The target was 2-amino-4-hydroxy-6-hydroxymethyldihydropteridine pyrophosphokinase from Prevotellaceae.

Target sequence: MSKKRQLILALGTNHHRQENMRLAQAHLHDLLRDIEFSSSALTAAIGEFPGTYLNCVGRATTSLMLCELQTKFKAIEASCGDSREKREAGCIEMDIDILKYGEERLHEADWDRAYIQRLLIELYSR

Starting nanobody, numbered sequentially along the chain: QVQLVETGGGLVQPGGSLRLSCTASGFTSSSNITTWYRQAPGKQRELVAVISSSGDITNYTDSVRGRFTISRDNTKNMVYLQMNSLKPEDTAVYYCNVLLSDSWGQGTQVTVSS

Predicted starting complex, target first:
Amino acid sequence: MSKKRQLILALGTNHHRQENMRLAQAHLHDLLRDIEFSSSALTAAIGEFPGTYLNCVGRATTSLMLCELQTKFKAIEASCGDSREKREAGCIEMDIDILKYGEERLHEADWDRAYIQRLLIELYSR
Amino acid sequence: QVQLVETGGGLVQPGGSLRLSCTASGFTSSSNITTWYRQAPGKQRELVAVISSSGDITNYTDSVRGRFTISRDNTKNMVYLQMNSLKPEDTAVYYCNVLLSDSWGQGTQVTVSS
Repeated sequence: MSKKRQLILALGTNHHRQENMRLAQAHLHDLLRDIEFSSSALTAAIGEFPGTYLNCVGRATTSLMLCELQTKFKAIEASCGDSREKREAGCIEMDIDILKYGEERLHEADWDRAYIQRLLIELYSR
Repeated sequence: QVQLVETGGGLVQPGGSLRLSCTASGFTSSSNITTWYRQAPGKQRELVAVISSSGDITNYTDSVRGRFTISRDNTKNMVYLQMNSLKPEDTAVYYCNVLLSDSWGQGTQVTVSS
């Protein structure tokens, strides 16, 4: 029998933002049937790439292993138009990060970001 | 591993007030979204209030909005729940926890009764 693990995702895009967020969420629903997303929020860029990002967080459960999820998320990013060349030019069509997999936190610095906490609080206060 | 301990429960009359405290012991991780939950007899545990690690962002379940206030003092590693205008339906064991933690303390009993 497959173990179900808690999964928390962060999605971000600075290019074709509304369309790419919609496409990524649709693909994630196909992969993770129980996924629920926060509202989407605009933020200023963090790090070296300028621009405004549209962000959301999602919660789901999964029996997939972490490496399988990472492979599938890369495919979803690519379906939104993501490529190495575009990222090098500062264009983030879609970025899907795993913040929590089972009992482990990943991307720990992101957990401190105010917009991440706002979206998580929104999602878990329903 | 952080241990969270709930205190401040008791017996109060309807309309009364209580202040619950959530005290950390041991090492704290850098950033913790902290929640108050409650569980009444025969019911599932439900979220009551949540506060961001800095204290700037809060939210509440609808049944307590306007009556309960969550706050924190990060210099003391304390999180509080001020409960005003208490009603019999607020009777429950109250728990504090880090968001998404599976580890639960003993809780503190709040009983609102004439």

Every structure and binding outcome described here was predicted by computation rather than measured.

The first mutant changed the binder's Ile33 to Leu, Ile57 to Ser and Thr58 to Ala. Ile33 in CDR1 had rested against target Gln117, Leu120 and Ile121, and Ile57 in CDR2 against target Arg118 and Ile121; Thr58 had no stable contact. The edits were predicted to be highly detrimental to binding. Leu33 kept the same partners, but Ser57 only grazed target Ile121. Lost nonpolar packing at position 57 was a likely cause, although this mutant did not isolate it.

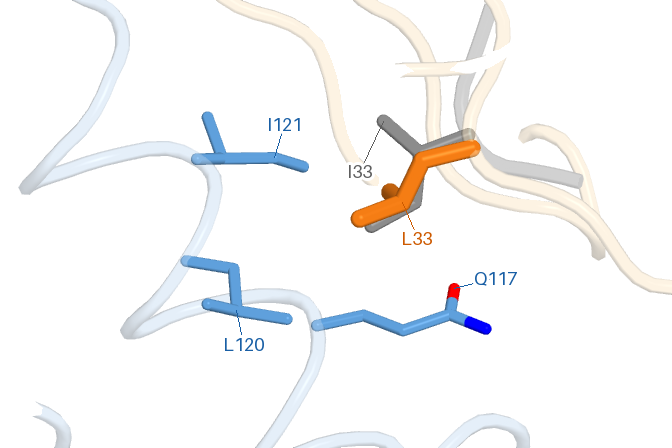
Ile33 to Leu, with the old side chain in gray, the new one in orange and target Gln117, Leu120 and Ile121 in blue. Here and below, any dashes link polar atoms that lie close in one sampled model; the text counts only contacts that most of the models share.

The next mutant changed Asp56 to Gly and Leu100 to Trp. Asp56 in CDR2 had no stable contact, whereas Leu100 in CDR3 lay against target Ile8, Lys100, Trp111 and Tyr124. Judged against the current lead, still the starting design, the predicted effect was a reduction in binding. Trp100 gained a backbone hydrogen bond to target Gln6 but lost target Ile8. The indole may have been too bulky, or the glycine may have loosened CDR2.

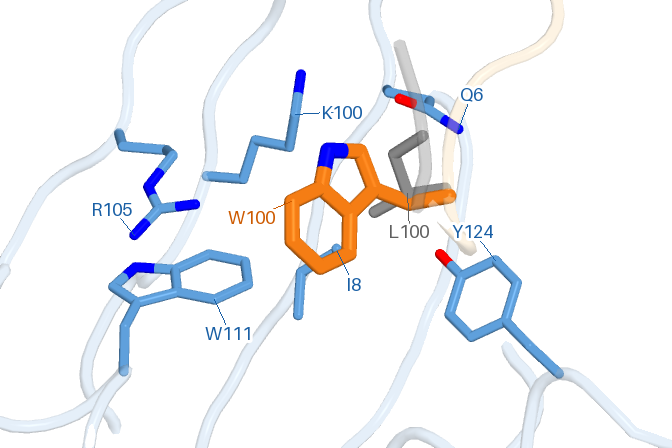
Leu100 to Trp, with target Gln6, Ile8, Lys100, Trp111 and Tyr124.

Leu99 to Asn and Leu100 to Asp replaced both CDR3 leucines, which shared target Tyr124 as a partner. Bearing these substitutions, the binder was expected to bind far less strongly. Asn99 hydrogen-bonded to target Arg105 and Asp100 to target Gln6, but of their earlier packing only that between position 100 and Tyr124 survived. The new bonds probably could not repay the lost hydrophobic contact and the cost of stripping water from polar groups.

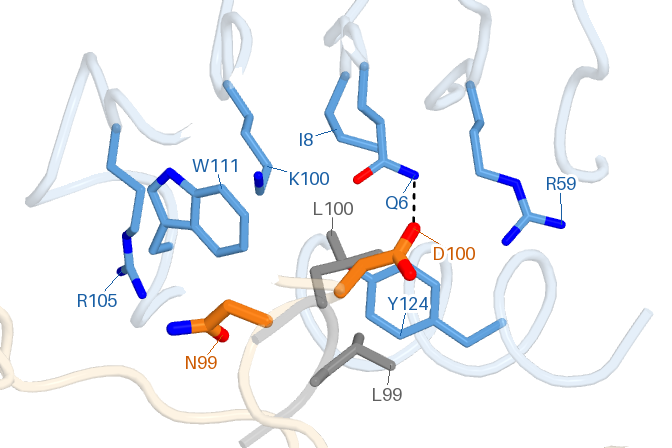
Leu99 to Asn and Leu100 to Asp, with target Gln6, Ile8, Lys100, Arg105, Trp111 and Tyr124.

Ser52 to Ala altered a CDR2 residue that touched target Gln117. According to the structural model, the edit left binding essentially unaffected, and it was not kept. Ala52 made the same contact, suggesting that the hydroxyl contributed little.

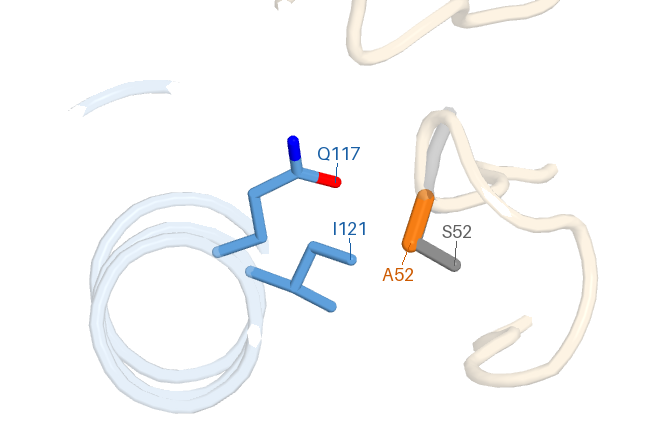
Ser52 to Ala, with target Gln117 and Ile121.

Ser30 to Ala, Ser53 to Arg and Asp102 to Thr were assessed together. Ser30 had brushed target Glu108 and Asp112, Ser53 had hydrogen-bonded to target Gln117, and Asp102 had sat near the similarly charged target Glu103. The mutant was predicted to underperform the current lead. Ala30 and Thr102 made no stable contacts. Arg53 formed a salt bridge with target Asp112 but approached target Arg105 and kept only the backbone bond to Gln117, costs that may have outweighed the gain.

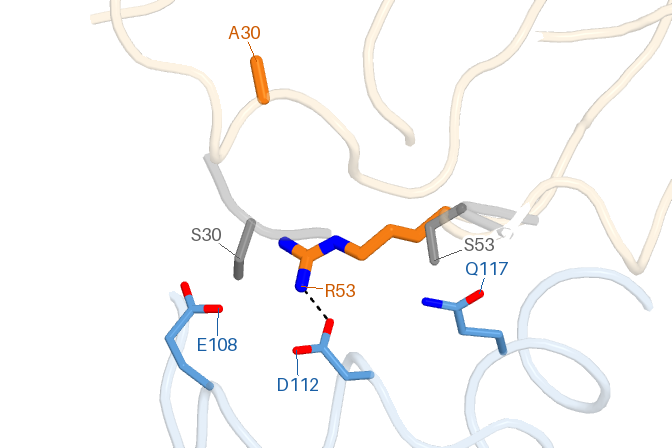
Ser53 to Arg and Ser30 to Ala, with target Glu108, Asp112 and Gln117.

Asp102 to Glu lengthened the acidic CDR3 side chain beside target Glu103. For predicted binding the edit was neutral, and Asp102 stayed. Glu102 remained near the same negative charge, so any repulsion presumably persisted.

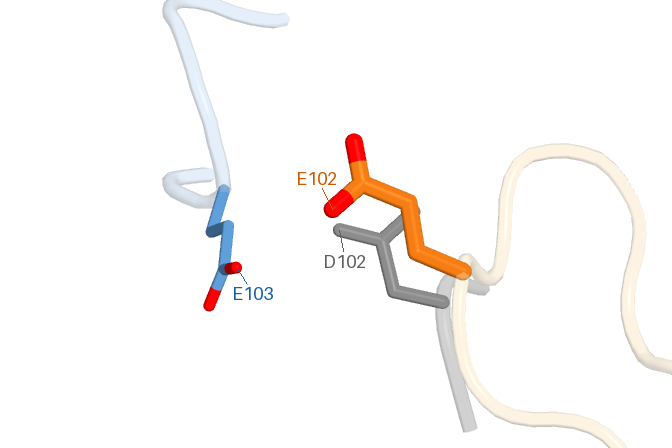
Asp102 to Glu, with target Glu103.

Another mutant combined Val50 to Trp, Ile57 to Gln and Asp102 to Trp. Val50 and Ile57 had both pressed against target Ile121, while Asp102 neighbored target Glu103. The computed effect, relative to the current lead, was a large reduction in binding. The binder could not be placed reliably, so no contacts were available to explain the loss. Disrupted packing around target Ile121 was one possibility.

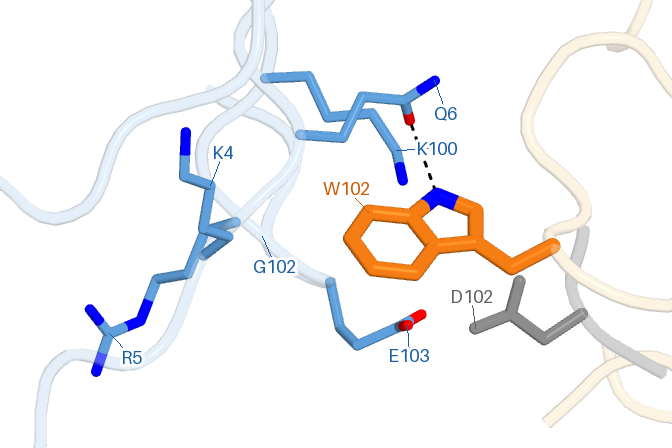
Asp102 to Trp, with target Gln6, Lys100 and Glu103.

Leu100 to Ala shortened the side chain that met target Ile8, Lys100, Trp111 and Tyr124. With this substitution, the binder was predicted to bind more strongly, and it became the current lead. Ala100 still touched target Lys100 and Tyr124, and its backbone bonded to target Gln6. The Asp102 backbone also bonded to target Glu103, and framework Leu47 reached target Ser125. A small, uncharged residue may have let CDR3 settle more closely.

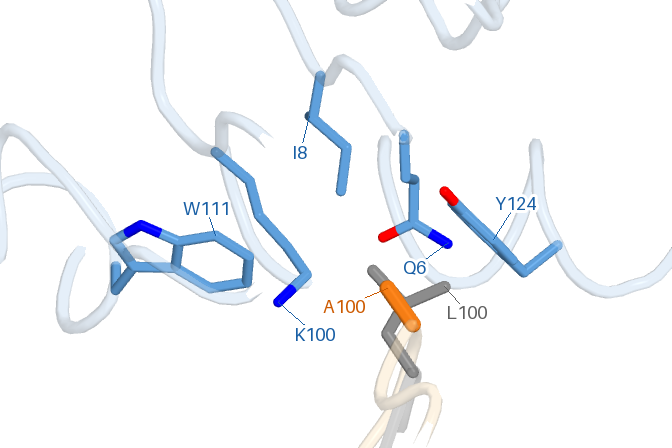
Leu100 to Ala, with target Gln6, Ile8, Lys100, Trp111 and Tyr124.

Ile57 to Asn placed an amide where the binder lay against target Arg118 and Ile121. In the structural model, the edit greatly decreased binding, and no dependable binding geometry emerged. This single edit, consistent with the mutants carrying Ser57 and Gln57, suggested that the position needed a hydrophobic side chain to cover the target helix.

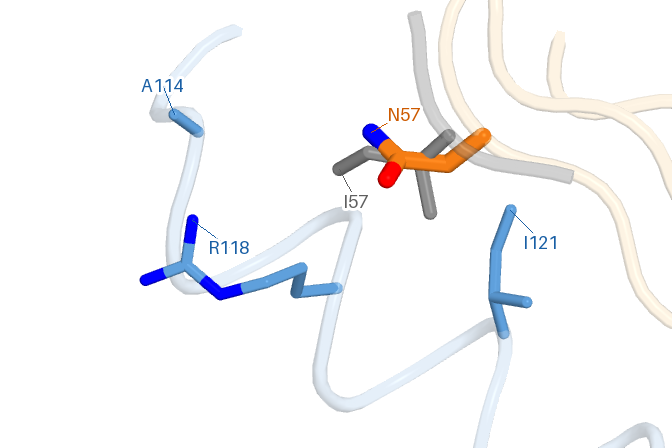
Ile57 to Asn, with target Ala114, Arg118 and Ile121.

Thr34 to Tyr, Leu99 to Phe and Ala100 to Leu were assessed next. Thr34 had no stable contact, Leu99 touched target Tyr124, and Ala100 met target Gln6, Lys100 and Tyr124. The mutant fell short of the current lead in predicted binding. Phe99 added target Trp111 and Leu120 as partners, and Leu100 regained target Ile8. However, the backbone bonds to target Gln6 and Glu103 disappeared, and Ile33 lost target Leu120. Restoring the leucine plausibly explained the decline, leaving the effects of the other edits unresolved.

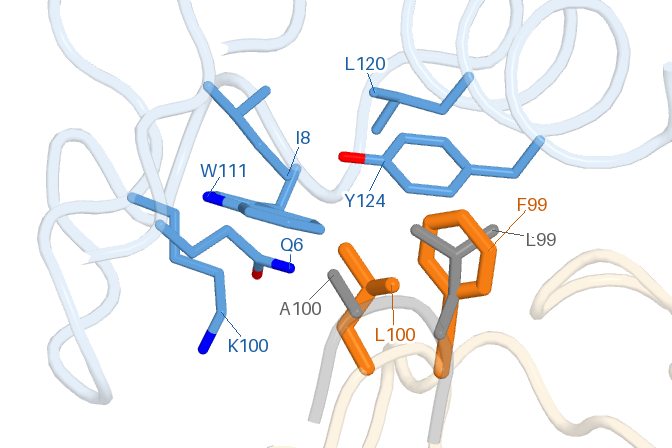
Ala100 to Leu and Leu99 to Phe, with target Gln6, Ile8, Lys100, Trp111, Leu120 and Tyr124.

Ser31 to Thr added a methyl group in CDR1. In the current lead, Ser31 touched target Trp111 and Asp112, hydrogen-bonding to the latter and, through its backbone, to target Arg105. The edit was computed to be neutral for binding and was not retained. Thr31 preserved both bonds, probably because it offered the same backbone and a similar hydroxyl.

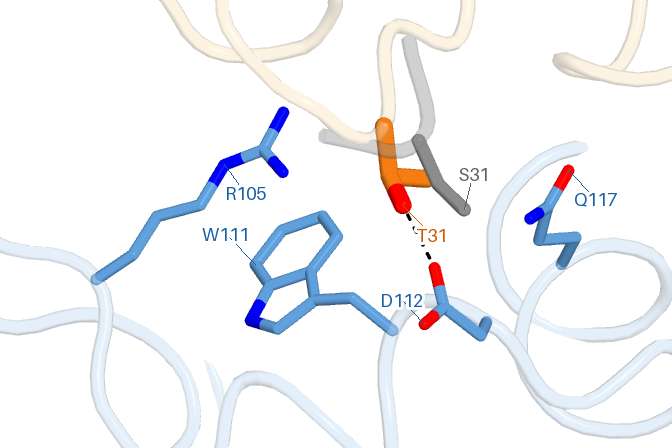
Ser31 to Thr, with target Arg105, Trp111, Asp112 and Gln117.

The following mutant changed Ser29 to Phe, Asn32 to Tyr and Ser53 to Asn. Ser29 had no stable contact, Asn32 skimmed target Arg105, and Ser53 bonded to target Gln117. The predicted effect on binding was an improvement over the current lead, and all three edits were carried forward. Tyr32 lay against target Arg105, while Asn53 bonded to target Asp112 and kept its backbone bond to Gln117. Phe29 found no steady partner. Ser101 gained a bond to target Glu103, and Ser31 lost its bond to Asp112. An aromatic ring beside arginine and a longer neutral hydrogen-bond donor could both have helped, but neither was tested alone.

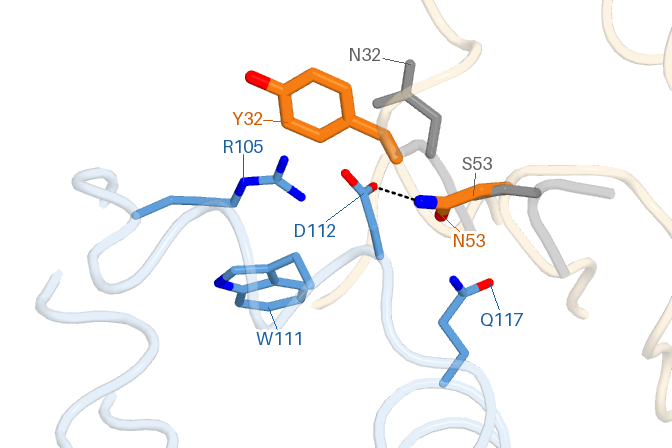
Ser53 to Asn and Asn32 to Tyr, with target Arg105, Trp111, Asp112 and Gln117.

Ser52 to Phe and Asn59 to Tyr introduced two rings into CDR2. Ser52 had lightly touched target Gln117 and Ile121, and Asn59 had hydrogen-bonded to target Ser125. Carrying these substitutions, the binder was predicted to bind much less strongly. Its placement was too uncertain to assign contacts, though crowding against the target helix was a plausible cause.

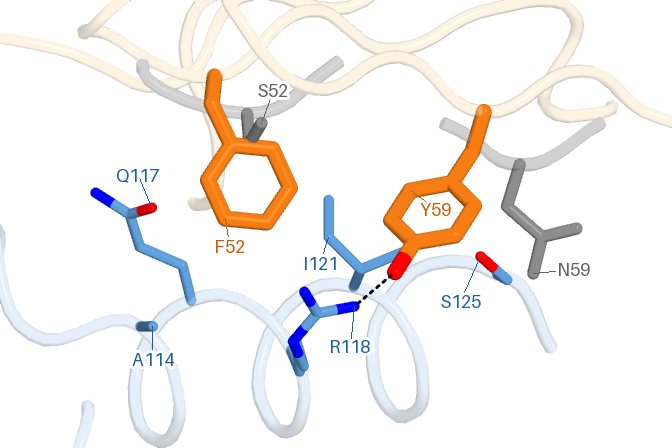
Ser52 to Phe and Asn59 to Tyr, with target Gln117, Arg118, Ile121 and Ser125.

Ser31 to Arg and Thr34 to Met both fell in CDR1. Ser31 now made only its backbone bond to target Arg105, and Thr34 had no stable contact. According to the model, the edits increased binding, and this mutant became the current lead. Arg31 kept that bond, formed a salt bridge with target Asp112 and bonded to the backbone of target Glu108. Asn53 switched from Asp112 to the backbone of target Trp111. The arginine's new bonds probably outweighed repulsion from target Arg105, although Met34, which had no steady partner, may have contributed indirectly.

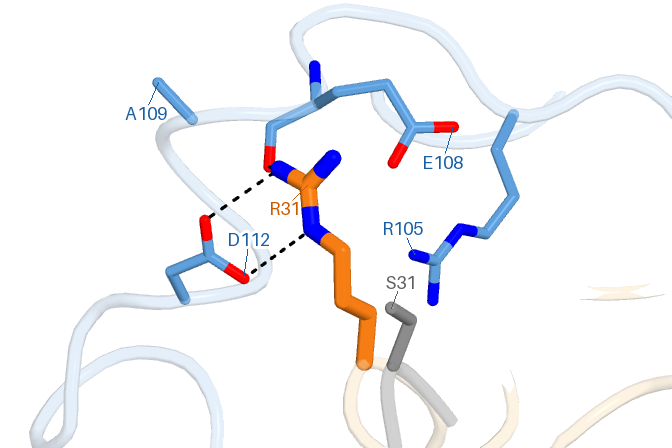
Ser31 to Arg, with target Arg105, Glu108, Ala109 and Asp112.

Tyr32 to Asn and Met34 to Asn were then assessed. Tyr32 had rested on target Arg105, while Met34 lacked a stable contact. The mutant was predicted to underperform the current lead by a wide margin. Asn32 hydrogen-bonded to Arg105, and the Leu99 and Ala100 backbones bonded to target Lys100. However, Ala100 stopped packing against that lysine, and Asn53 lost its bond to target Trp111. Either removing the ring or unsettling the loop with a polar residue at position 34 could have been responsible.

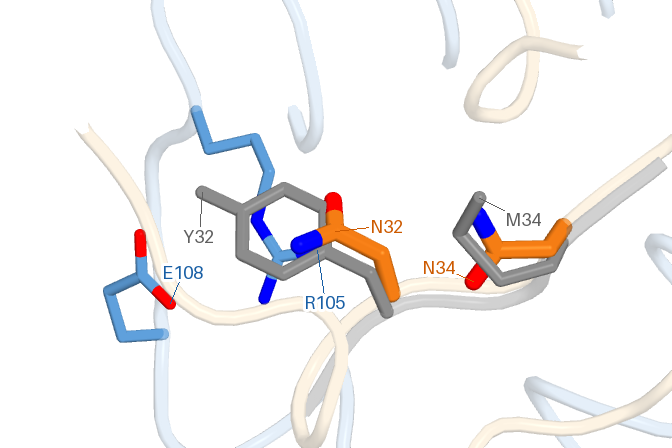
Tyr32 to Asn and Met34 to Asn, with target Arg105 and Glu108.

Ser103 to Gln extended a CDR3 residue that scarcely reached target Glu103. For modelled binding the edit was neutral, and it was not kept. The glutamine lay against that glutamate, but the added contact apparently offered little.

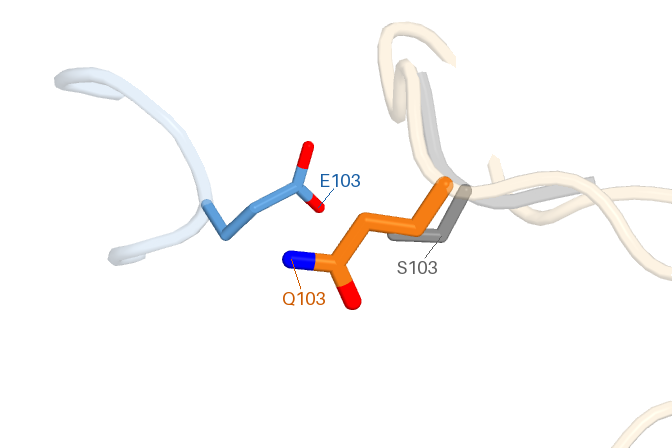
Ser103 to Gln, with target Glu103.

The best design overall carried Ser29 to Phe, Ser31 to Arg, Asn32 to Tyr, Thr34 to Met, Ser53 to Asn and Leu100 to Ala. Its interface was modelled with confidence, and its predicted binding was far better than that of the starting nanobody.

Best design: QVQLVETGGGLVQPGGSLRLSCTASGFTFSRYIMTWYRQAPGKQRELVAVISNSGDITNYTDSVRGRFTISRDNTKNMVYLQMNSLKPEDTAVYYCNVLASDSWGQGTQVTVSS

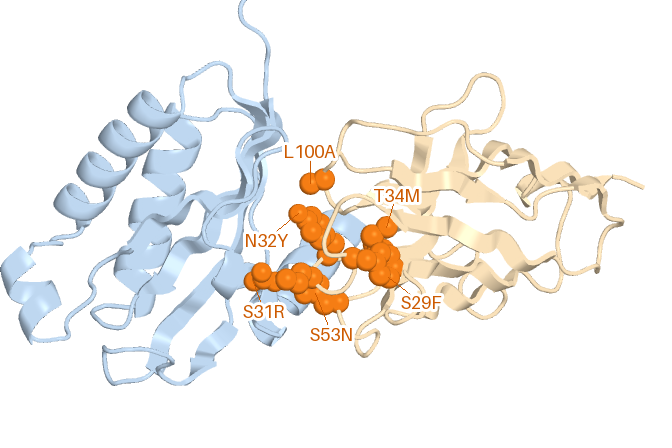
The whole complex, with the target in pale blue, the binder in pale orange and side chains that differ from the start as orange spheres.

Taken together, the predictions favored hydrophobic cover for the target helix running from Gln117 to Ser125. The binder's Ile33, Val50 and Ile57 surrounded target Ile121, with the clearest evidence supporting Ile57, while Leu47 and Asn59 met target Ser125. Against target Tyr124, the favored CDR3 retained Leu99 and placed a small residue at position 100, where alanine gave the only improvement traced to a single edit.

At the charged part of the site, the predictions favored Arg31 paired with target Asp112, aromatic Tyr32 against target Arg105, and neutral Asn53 bonding to target Trp111 and Gln117, although each arrived alongside other edits. Modest changes at binder positions 52, 102 and 103 made little difference. The predictions argued against a polar residue at position 57. On the weaker evidence of combined edits, they also disfavored bulky aromatics at positions 50, 52, 59 and 100, arginine at 53, asparagines at both 32 and 34, and a polar pair at 99 and 100.